The target is an ACT domain-containing protein.

Target sequence: MQEFNVSLADKPGELAEVASAVGENGINILGCVGMGRSSASVTMVTDDEEATAKVLKDMGRDFEANELLLTTLSNEPGALAKMATKLSDAGINIISFYIMKMEMDAADVALTTDNPEKTKEILGI

Starting binder sequence: SSLFSNSSFAFVVKADLFKDQEQLIDFLDEFSEVLREASEEDDIEEMIEELQEFADDFLERIS

Here is the predicted structure of the unmutated complex.
Amino acid sequence: MQEFNVSLADKPGELAEVASAVGENGINILGCVGMGRSSASVTMVTDDEEATAKVLKDMGRDFEANELLLTTLSNEPGALAKMATKLSDAGINIISFYIMKMEMDAADVALTTDNPEKTKEILGI
Amino acid sequence: SSLFSNSSFAFVVKADLFKDQEQLIDFLDEFSEVLREASEEDDIEEMIEELQEFADDFLERIS
Repeated sequence: MQEFNVSLADKPGELAEVASAVGENGINILGCVGMGRSSASVTMVTDDEEATAKVLKDMGRDFEANELLLTTLSNEPGALAKMATKLSDAGINIISFYIMKMEMDAADVALTTDNPEKTKEILGI
Repeated sequence: SSLFSNSSFAFVVKADLFKDQEQLIDFLDEFSEVLREASEEDDIEEMIEELQEFADDFLERIS
């Protein structure tokens, strides 16, 4: 899976146009809600990175794609902070953090970082 | 909406909302309690509202 950060023009309907184009090509889009600081771009996660990149390129959209790293943590106090501290101690910066699925005893989480290969080694993924 | 079925949604937190990784870690430490409480909600929209409310309150506190 990849995270796509897609530039939007300051016009109504830009998000709907991008989402419709991706969805019409049979690509599943993970709905993302939460806290972002930019109104000039959208973050989306899809299940087909090559197809998504092709659709965005064909639309003439500027975008960045980042490897989305998935892991499962226990759903207990401090688990998130422990993971983040482990990465920080190794000199890795977290760029984006995601809660993908929550269950009673576990949470499926995802992240993008500035060093995906080292992140995989540290997290054992 | 159809984007909020089962495992087809995510709650995203961008690190650039925080001044550094230490502040992000502080957020995640507090957020874990909210995640545990929110996991008890059967209604996904109410769960998202709880997560969003905490995040907004945290960002207001550090502004």

All structures and effects on binding described here come from computational prediction, not measurement.

## Candidate 1: S8E/L35M

The predicted effect of S8E/L35M on binding is negative. Binder loop position 8 stays at the fringe of the interface, while Met35, in the first helix, packs against the same target residues as the leucine did: Leu80, Ile99 and Met102. These contacts do not explain the decline, and the starting design remains the baseline.

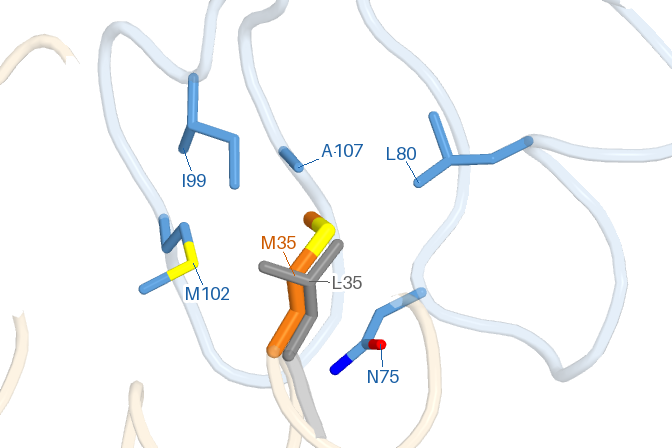
L35M near target Leu80, Ile99 and Met102, with the old side chain gray, the new one orange and target residues blue. The close-ups each come from a single predicted structure, whose polar contacts are dashed; the description keeps to bonds found in a majority of the models.

## Candidate 2: L3F/I48M

L3F/I48M is predicted to be unfavorable for binding. The binder's previously free position 3 reaches target Leu70, but position 48, in the second helix, leaves target Val33. Binder Ala10 also loses its backbone hydrogen bonds to target Gly31 and Val33, which may outweigh the new packing. Neither change is kept.

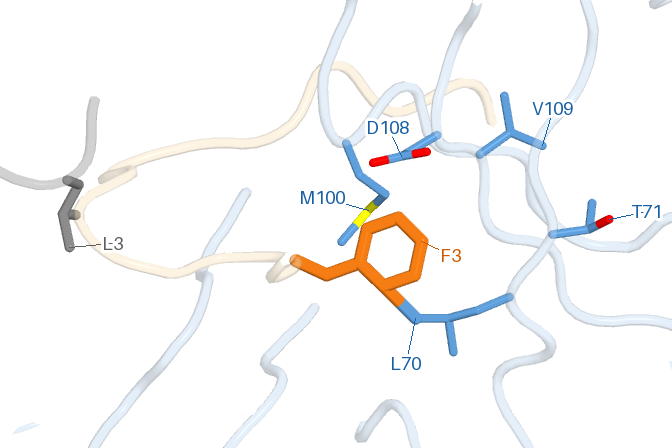
L3F near target Leu70 and Met100, with the old binder laid onto the new pose.

## Candidate 3: F31R

Carrying F31R, the binder is predicted to be far weaker than the baseline. Phe31, in its first helix, lightly contacts target Leu80 and Ile99, whereas the variant has no reliable placement. A charged side chain is probably costly beside this nonpolar patch, and phenylalanine stays.

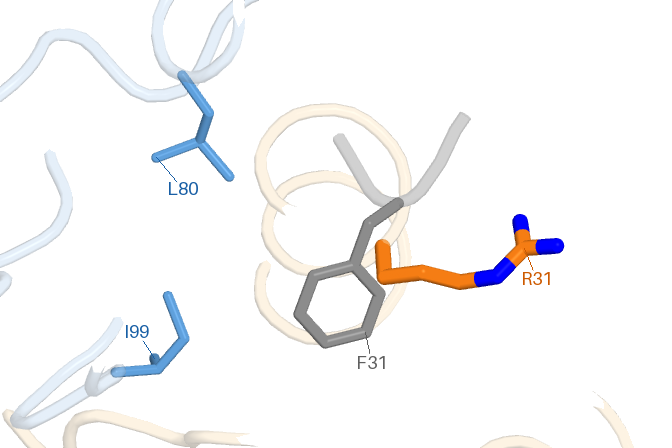
F31R beside target Leu80 and Ile99, with the variant laid onto the earlier pose.

## Candidate 4: N6Y/F9H

With N6Y/F9H, the binder is expected to bind much less strongly, and the pair is dropped. In the binder's N-terminal loop, Asn6 grazes target Lys101, and Phe9 lies near target Leu30, Gly31, Ile99 and Met100. Histidine may be too polar there, but the variant's pose is uncertain and neither change is isolated.

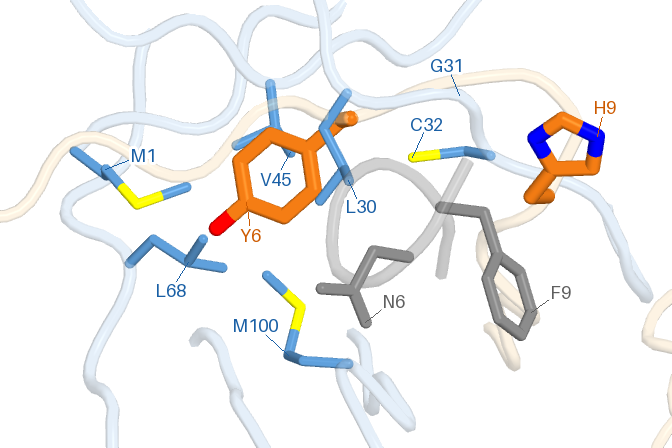
N6Y/F9H near target Leu30, Gly31 and Met100, with the variant laid onto the earlier pose.

## Candidate 5: R36N

When R36N is introduced, predicted binding is greatly weakened and no dependable complex emerges. Arg36, in the binder's first helix, only brushes target Asn75, too little contact to explain so large a loss. The baseline keeps arginine.

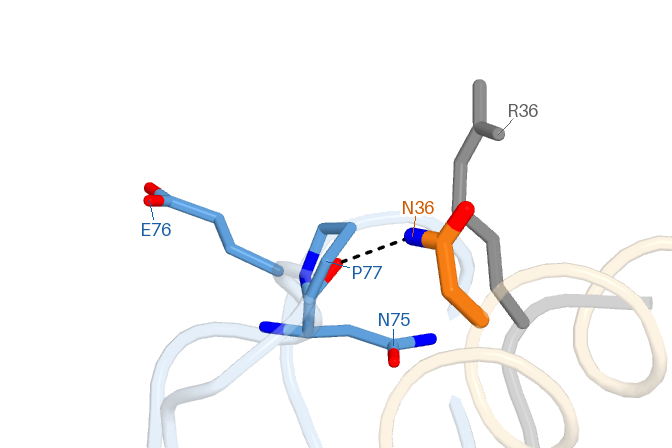
R36N beside target Asn75, Glu76 and Pro77.

## Candidate 6: K14L/I25L

The computed effect of K14L/I25L is strongly negative, and the pair is discarded. Lys14, on the binder's strand, forms a salt bridge with target Glu3 and hydrogen bonds to target Asn5, Thr43 and Ser96, which a leucine side chain cannot do. Binder Ile25 rests against Ala81, Ala84 and Thr85 of a target helix. The variant cannot be placed reliably, and either change could be responsible.

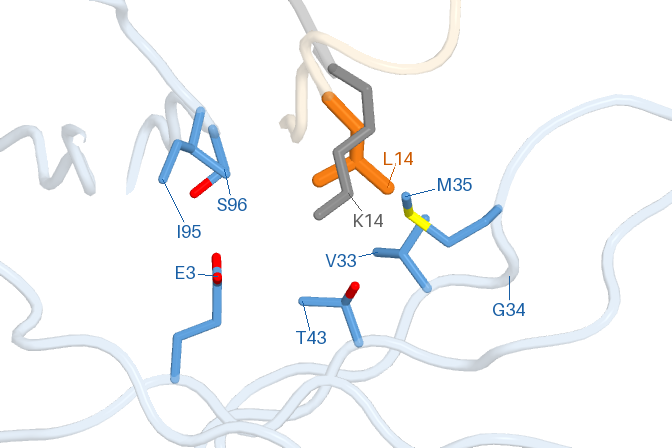
K14L near target Glu3, Thr43 and Ser96.

## Candidate 7: L3F/F4E/A10L/F31L

L3F/F4E/A10L/F31L is predicted to favor binding, and it becomes the baseline. The pose shifts, and binder positions 3 and 4, previously free, both reach target Val33. Where binder Ala10 made backbone hydrogen bonds to target Gly31 and Val33, Leu10 bonds to the backbone of target Ile99 and packs against Ile99, Lys101 and Met102. Binder Leu31 settles against target Leu80 and Phe97, where phenylalanine had only light contact with Leu80 and Ile99.

Binder Ser8 also gains backbone pairing with target Leu30, while binder Val12 loses its pairing with target Val33. Closer nonpolar packing plausibly drives the gain, but no single change can be credited.

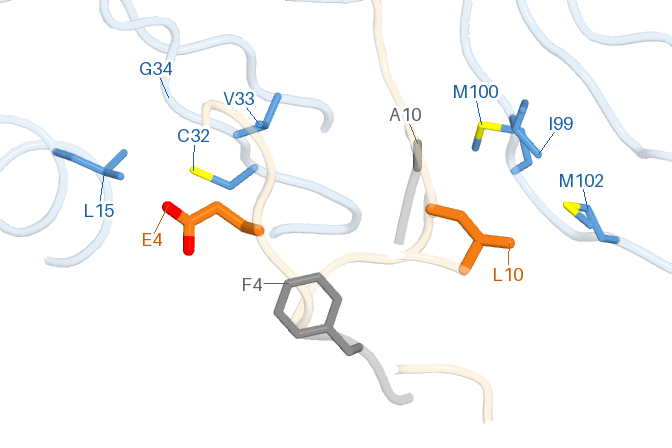
A10L and F4E near target Val33, Ile99 and Met102.

## Candidate 8: F3L/S7Q/L35G/S39F

Carrying F3L/S7Q/L35G/S39F, the binder is modelled as far weaker than the baseline, which stands. Binder position 3 moves from target Val33 to Met1 and Met100, position 7 remains peripheral, and Phe39 gains packing against target Met102, Glu103 and Met104. However, Gly35 gives up the leucine's contacts with target Ile99 and Met102, and binder Leu31 leaves target Leu80 and Phe97. Glycine may both empty this hydrophobic site and loosen the helix.

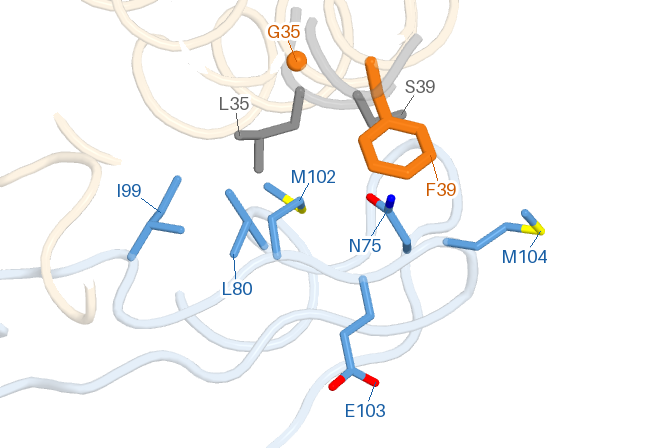
S39F and L35G near target Ile99, Met102 and Met104.

## Candidate 9: S7D/L24I

With S7D/L24I, the binder is expected to bind less strongly. Its loop position 7 remains marginal near target Leu30, while Ile24, in the first helix, retains little of the leucine's packing against target Ile94. Neighboring Ile25 also loses target Ala81. The branching of isoleucine close to the backbone may fit poorly at position 24, and neither change is retained.

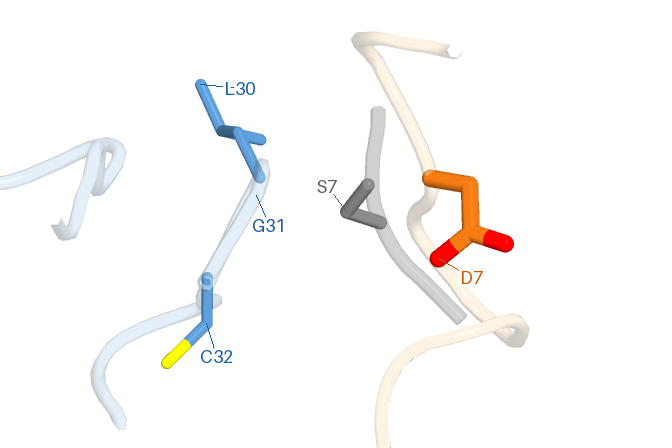
S7D near target Leu30, Gly31 and Cys32.

## Candidate 10: A15Y

Introducing A15Y greatly weakens predicted binding. Ala15, just past the binder's strand, packs against target Ile95 and forms a backbone hydrogen bond with it. The variant has no trustworthy pose, perhaps because a large ring cannot fit where the backbones approach so closely. Alanine stays.

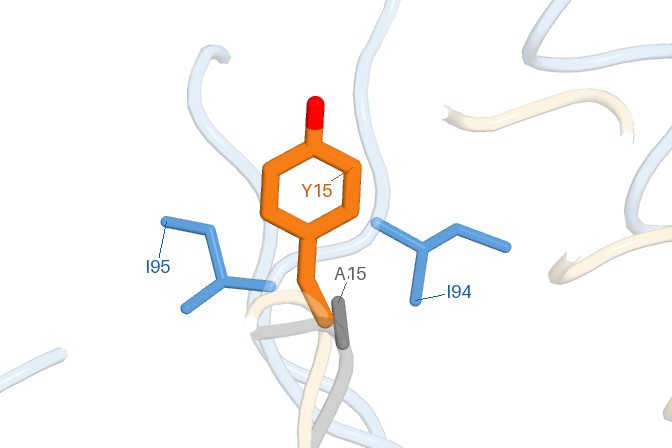
A15Y beside target Ile94 and Ile95.

## Candidate 11: L10A/A15L/L17K/L24I

The predicted effect of L10A/A15L/L17K/L24I is strongly negative, so the baseline is unchanged. The changes shorten binder Leu10 against target Ile99, enlarge Ala15 beside target Ile95, replace Leu17 with a positive charge near target Arg37, and reshape Leu24 against target Ile94. Crowding at position 15 would agree with A15Y, but the complex is too uncertain to apportion the loss.

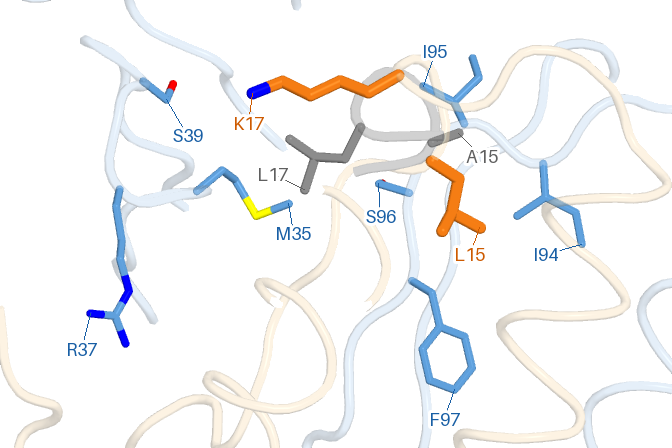
A15L and L17K near target Arg37, Ile94 and Ile95.

## Candidate 12: L10F/K14A/L31F/R36H

L10F/K14A/L31F/R36H is computed to be highly unfavorable, yields no credible pose and is set aside. Bulkier rings replace binder Leu10 and Leu31, which pack against target Ile99 and Leu80, respectively. Alanine removes the charge that binder Lys14 pairs with target Glu3, and histidine replaces Arg36 at the edge of target Asn75 and Pro77. Any of these could contribute.

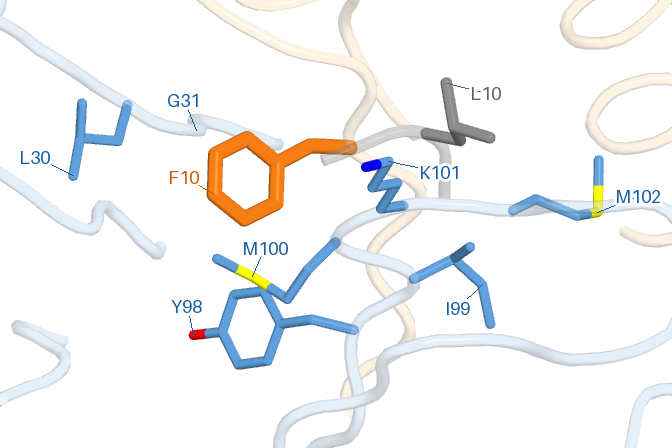
L10F near target Ile99, Lys101 and Met102.

## Candidate 13: S39A

Carrying S39A, the binder is predicted to bind about as well as the baseline. Serine and alanine at this helical position both skim target Asn75, Met102, Glu103 and Met104, suggesting that the hydroxyl contributes little in this design. Serine is retained.

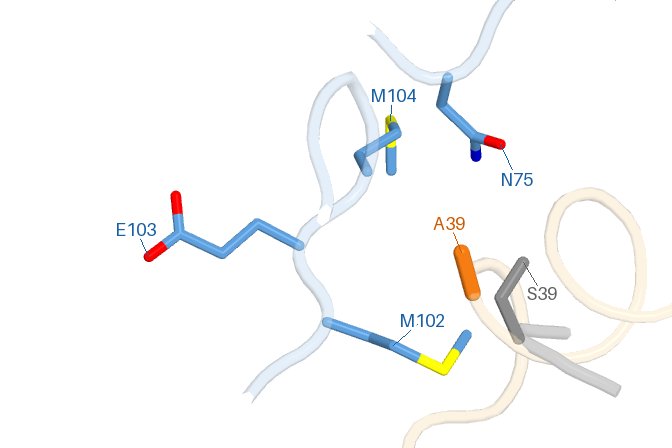
S39A near target Asn75, Met102, Glu103 and Met104.

## Candidate 14: F9L/L28Y/S39R/M47L

With F9L/L28Y/S39R/M47L, the binder is expected to bind much less strongly, and none of the changes is kept. In the baseline, Phe9 covers target Gly31, Val33, Tyr98 and Met100, Leu28 sits against target Leu80 and Phe97, and Met47 meets target Met102, with Ser39 at the rim. Tyrosine may be too large and polar for position 28, although the variant's placement is too doubtful to show this.

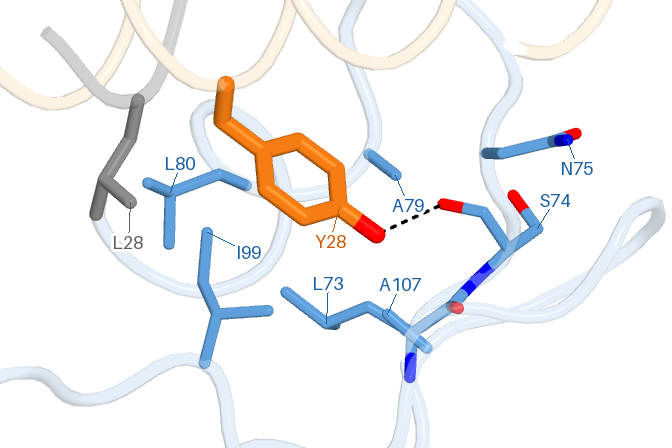
L28Y near target Ala79, Leu80 and Ile99.

## Candidate 15: Q21H/S39D

When Q21H/S39D is introduced, predicted binding is weakened. Gln21, in the binder's first helix, packs against target Asn93 and hydrogen bonds to the backbone of Ile94, whereas histidine bonds to target Ser88 instead. Binder Asp39 gains packing against target Met104. The lost backbone bond may matter more than the new contacts, and the baseline stands.

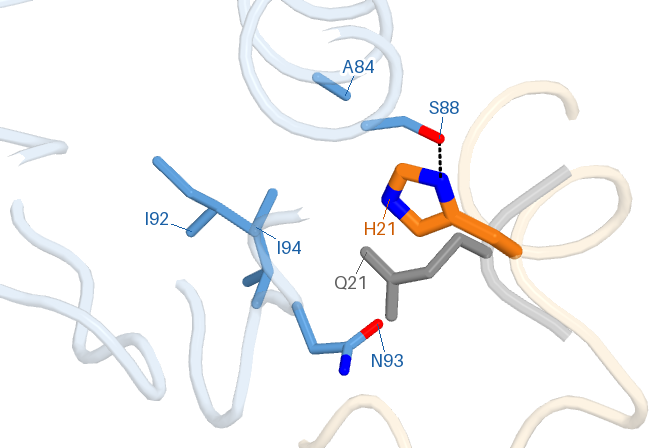
Q21H near target Ser88, Asn93 and Ile94.

## Candidate 16: L35M

The predicted effect of L35M alone is positive, and it is carried forward. The binder's Leu35 contacts target Ile99 and Met102, and the longer, more flexible methionine also reaches Leu80, probably filling the site better. Along the same helix, Ser32 and Glu33 gain contact with target Pro77, and Ser39 hydrogen bonds to target Asn75. In candidate 1, this change came with S8E in a different pose, where leucine already reached Leu80, so its value may depend on context.

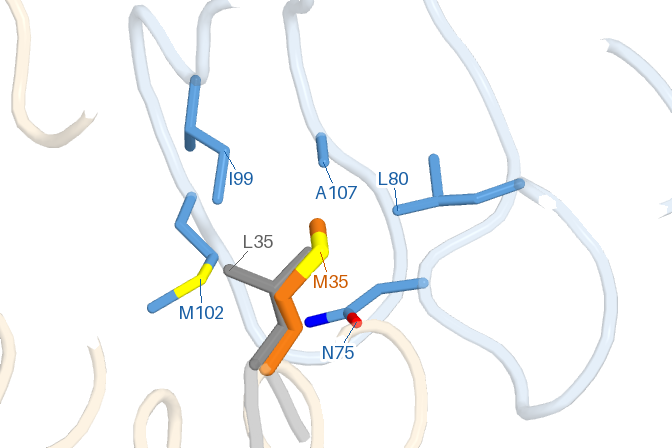
L35M among target Leu80, Ile99 and Met102.

## Candidate 17: D16E

D16E is predicted to be roughly neutral for binding. Asp16, in a binder loop, has no stable target contact. Glu16 forms a backbone hydrogen bond to target Arg37, while binder Phe9 loses contact with target Val33, and the two effects may cancel. The baseline keeps aspartate.

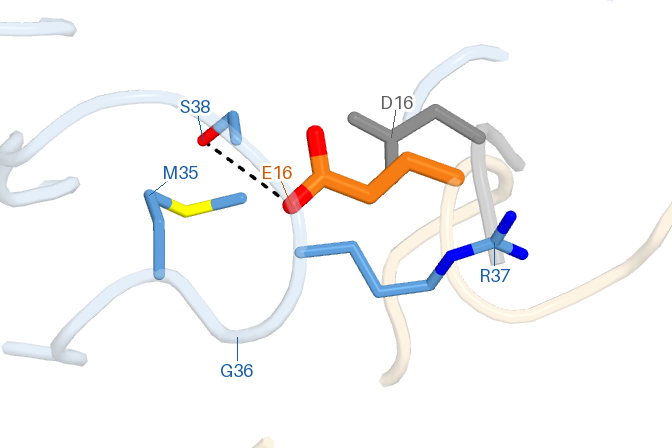
D16E near target Gly36, Arg37 and Ser38.

## Candidate 18: S8E/V12F

Carrying S8E/V12F, the binder is predicted to be stronger than the baseline, and both changes are kept. Its Glu8 preserves the backbone pairing with target Leu30 and trades a further hydrogen bond for packing. On the binder's strand, Phe12 retains the valine's contacts with target Val33 and Tyr98 and extends to Thr43 and Ser96. This wider coverage may explain the gain, though the changes are not separated. The gain comes even though binder Lys14 loses its salt bridge to target Glu3.

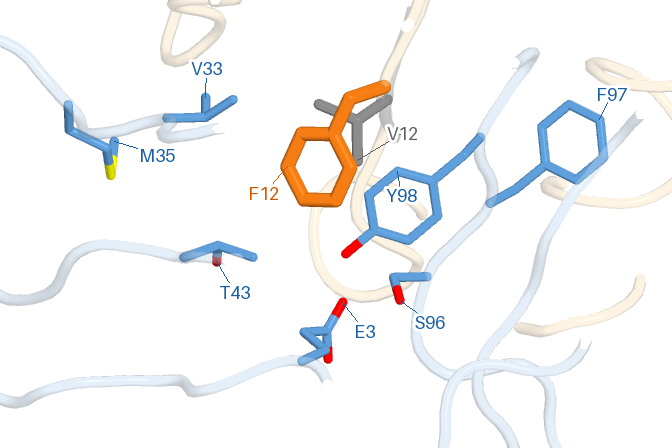
V12F among target Val33, Thr43, Ser96 and Tyr98.

## Final design and target preferences

Candidate 18 is the best design overall. It carries L3F/F4E/S8E/A10L/V12F/F31L/L35M and is predicted to bind far better than the starting design, with a confidently modelled interface.

Final binder sequence: SSFESNSEFLFFVKADLFKDQEQLIDFLDELSEVMREASEEDDIEEMIEELQEFADDFLERIS

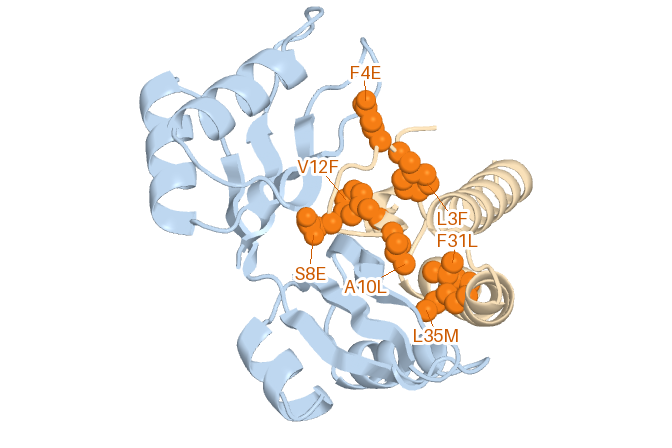
The final complex, with the target pale blue, the binder pale orange and side chains that differ from the start as orange spheres.

The predictions favor a binder strand whose backbone, from positions 10 to 15, pairs with target Ile99, Phe97 and Ile95. The preferred side chains along this stretch are leucine at 10, aromatic rings at 9 and 12 over target Val33 and Tyr98, and a small alanine at 15.

Alongside the strand, the predictions favor a nonpolar helical face. Binder Leu28, Leu31 and Met35 cover the patch formed by target Leu80, Phe97, Ile99 and Met102, supported by Met47 and Leu51 from the second helix. Binder Leu24 and Ile25 extend the packing to target Ile94, Ala81 and Ala84. At the edges, the favored residues are polar: binder Gln21 bonds to the backbone of target Ile94, and Arg36 and Ser39 bond to target Asn75.

The clearest changes to avoid, each predicted to be very costly on its own, are arginine at binder position 31, tyrosine at 15 and asparagine at 36. Glycine at 35, isoleucine at 24 and replacement of Lys14 are also disfavored, but only on evidence from combined changes. Positions 16 and 39 tolerate the conservative changes tried there alone.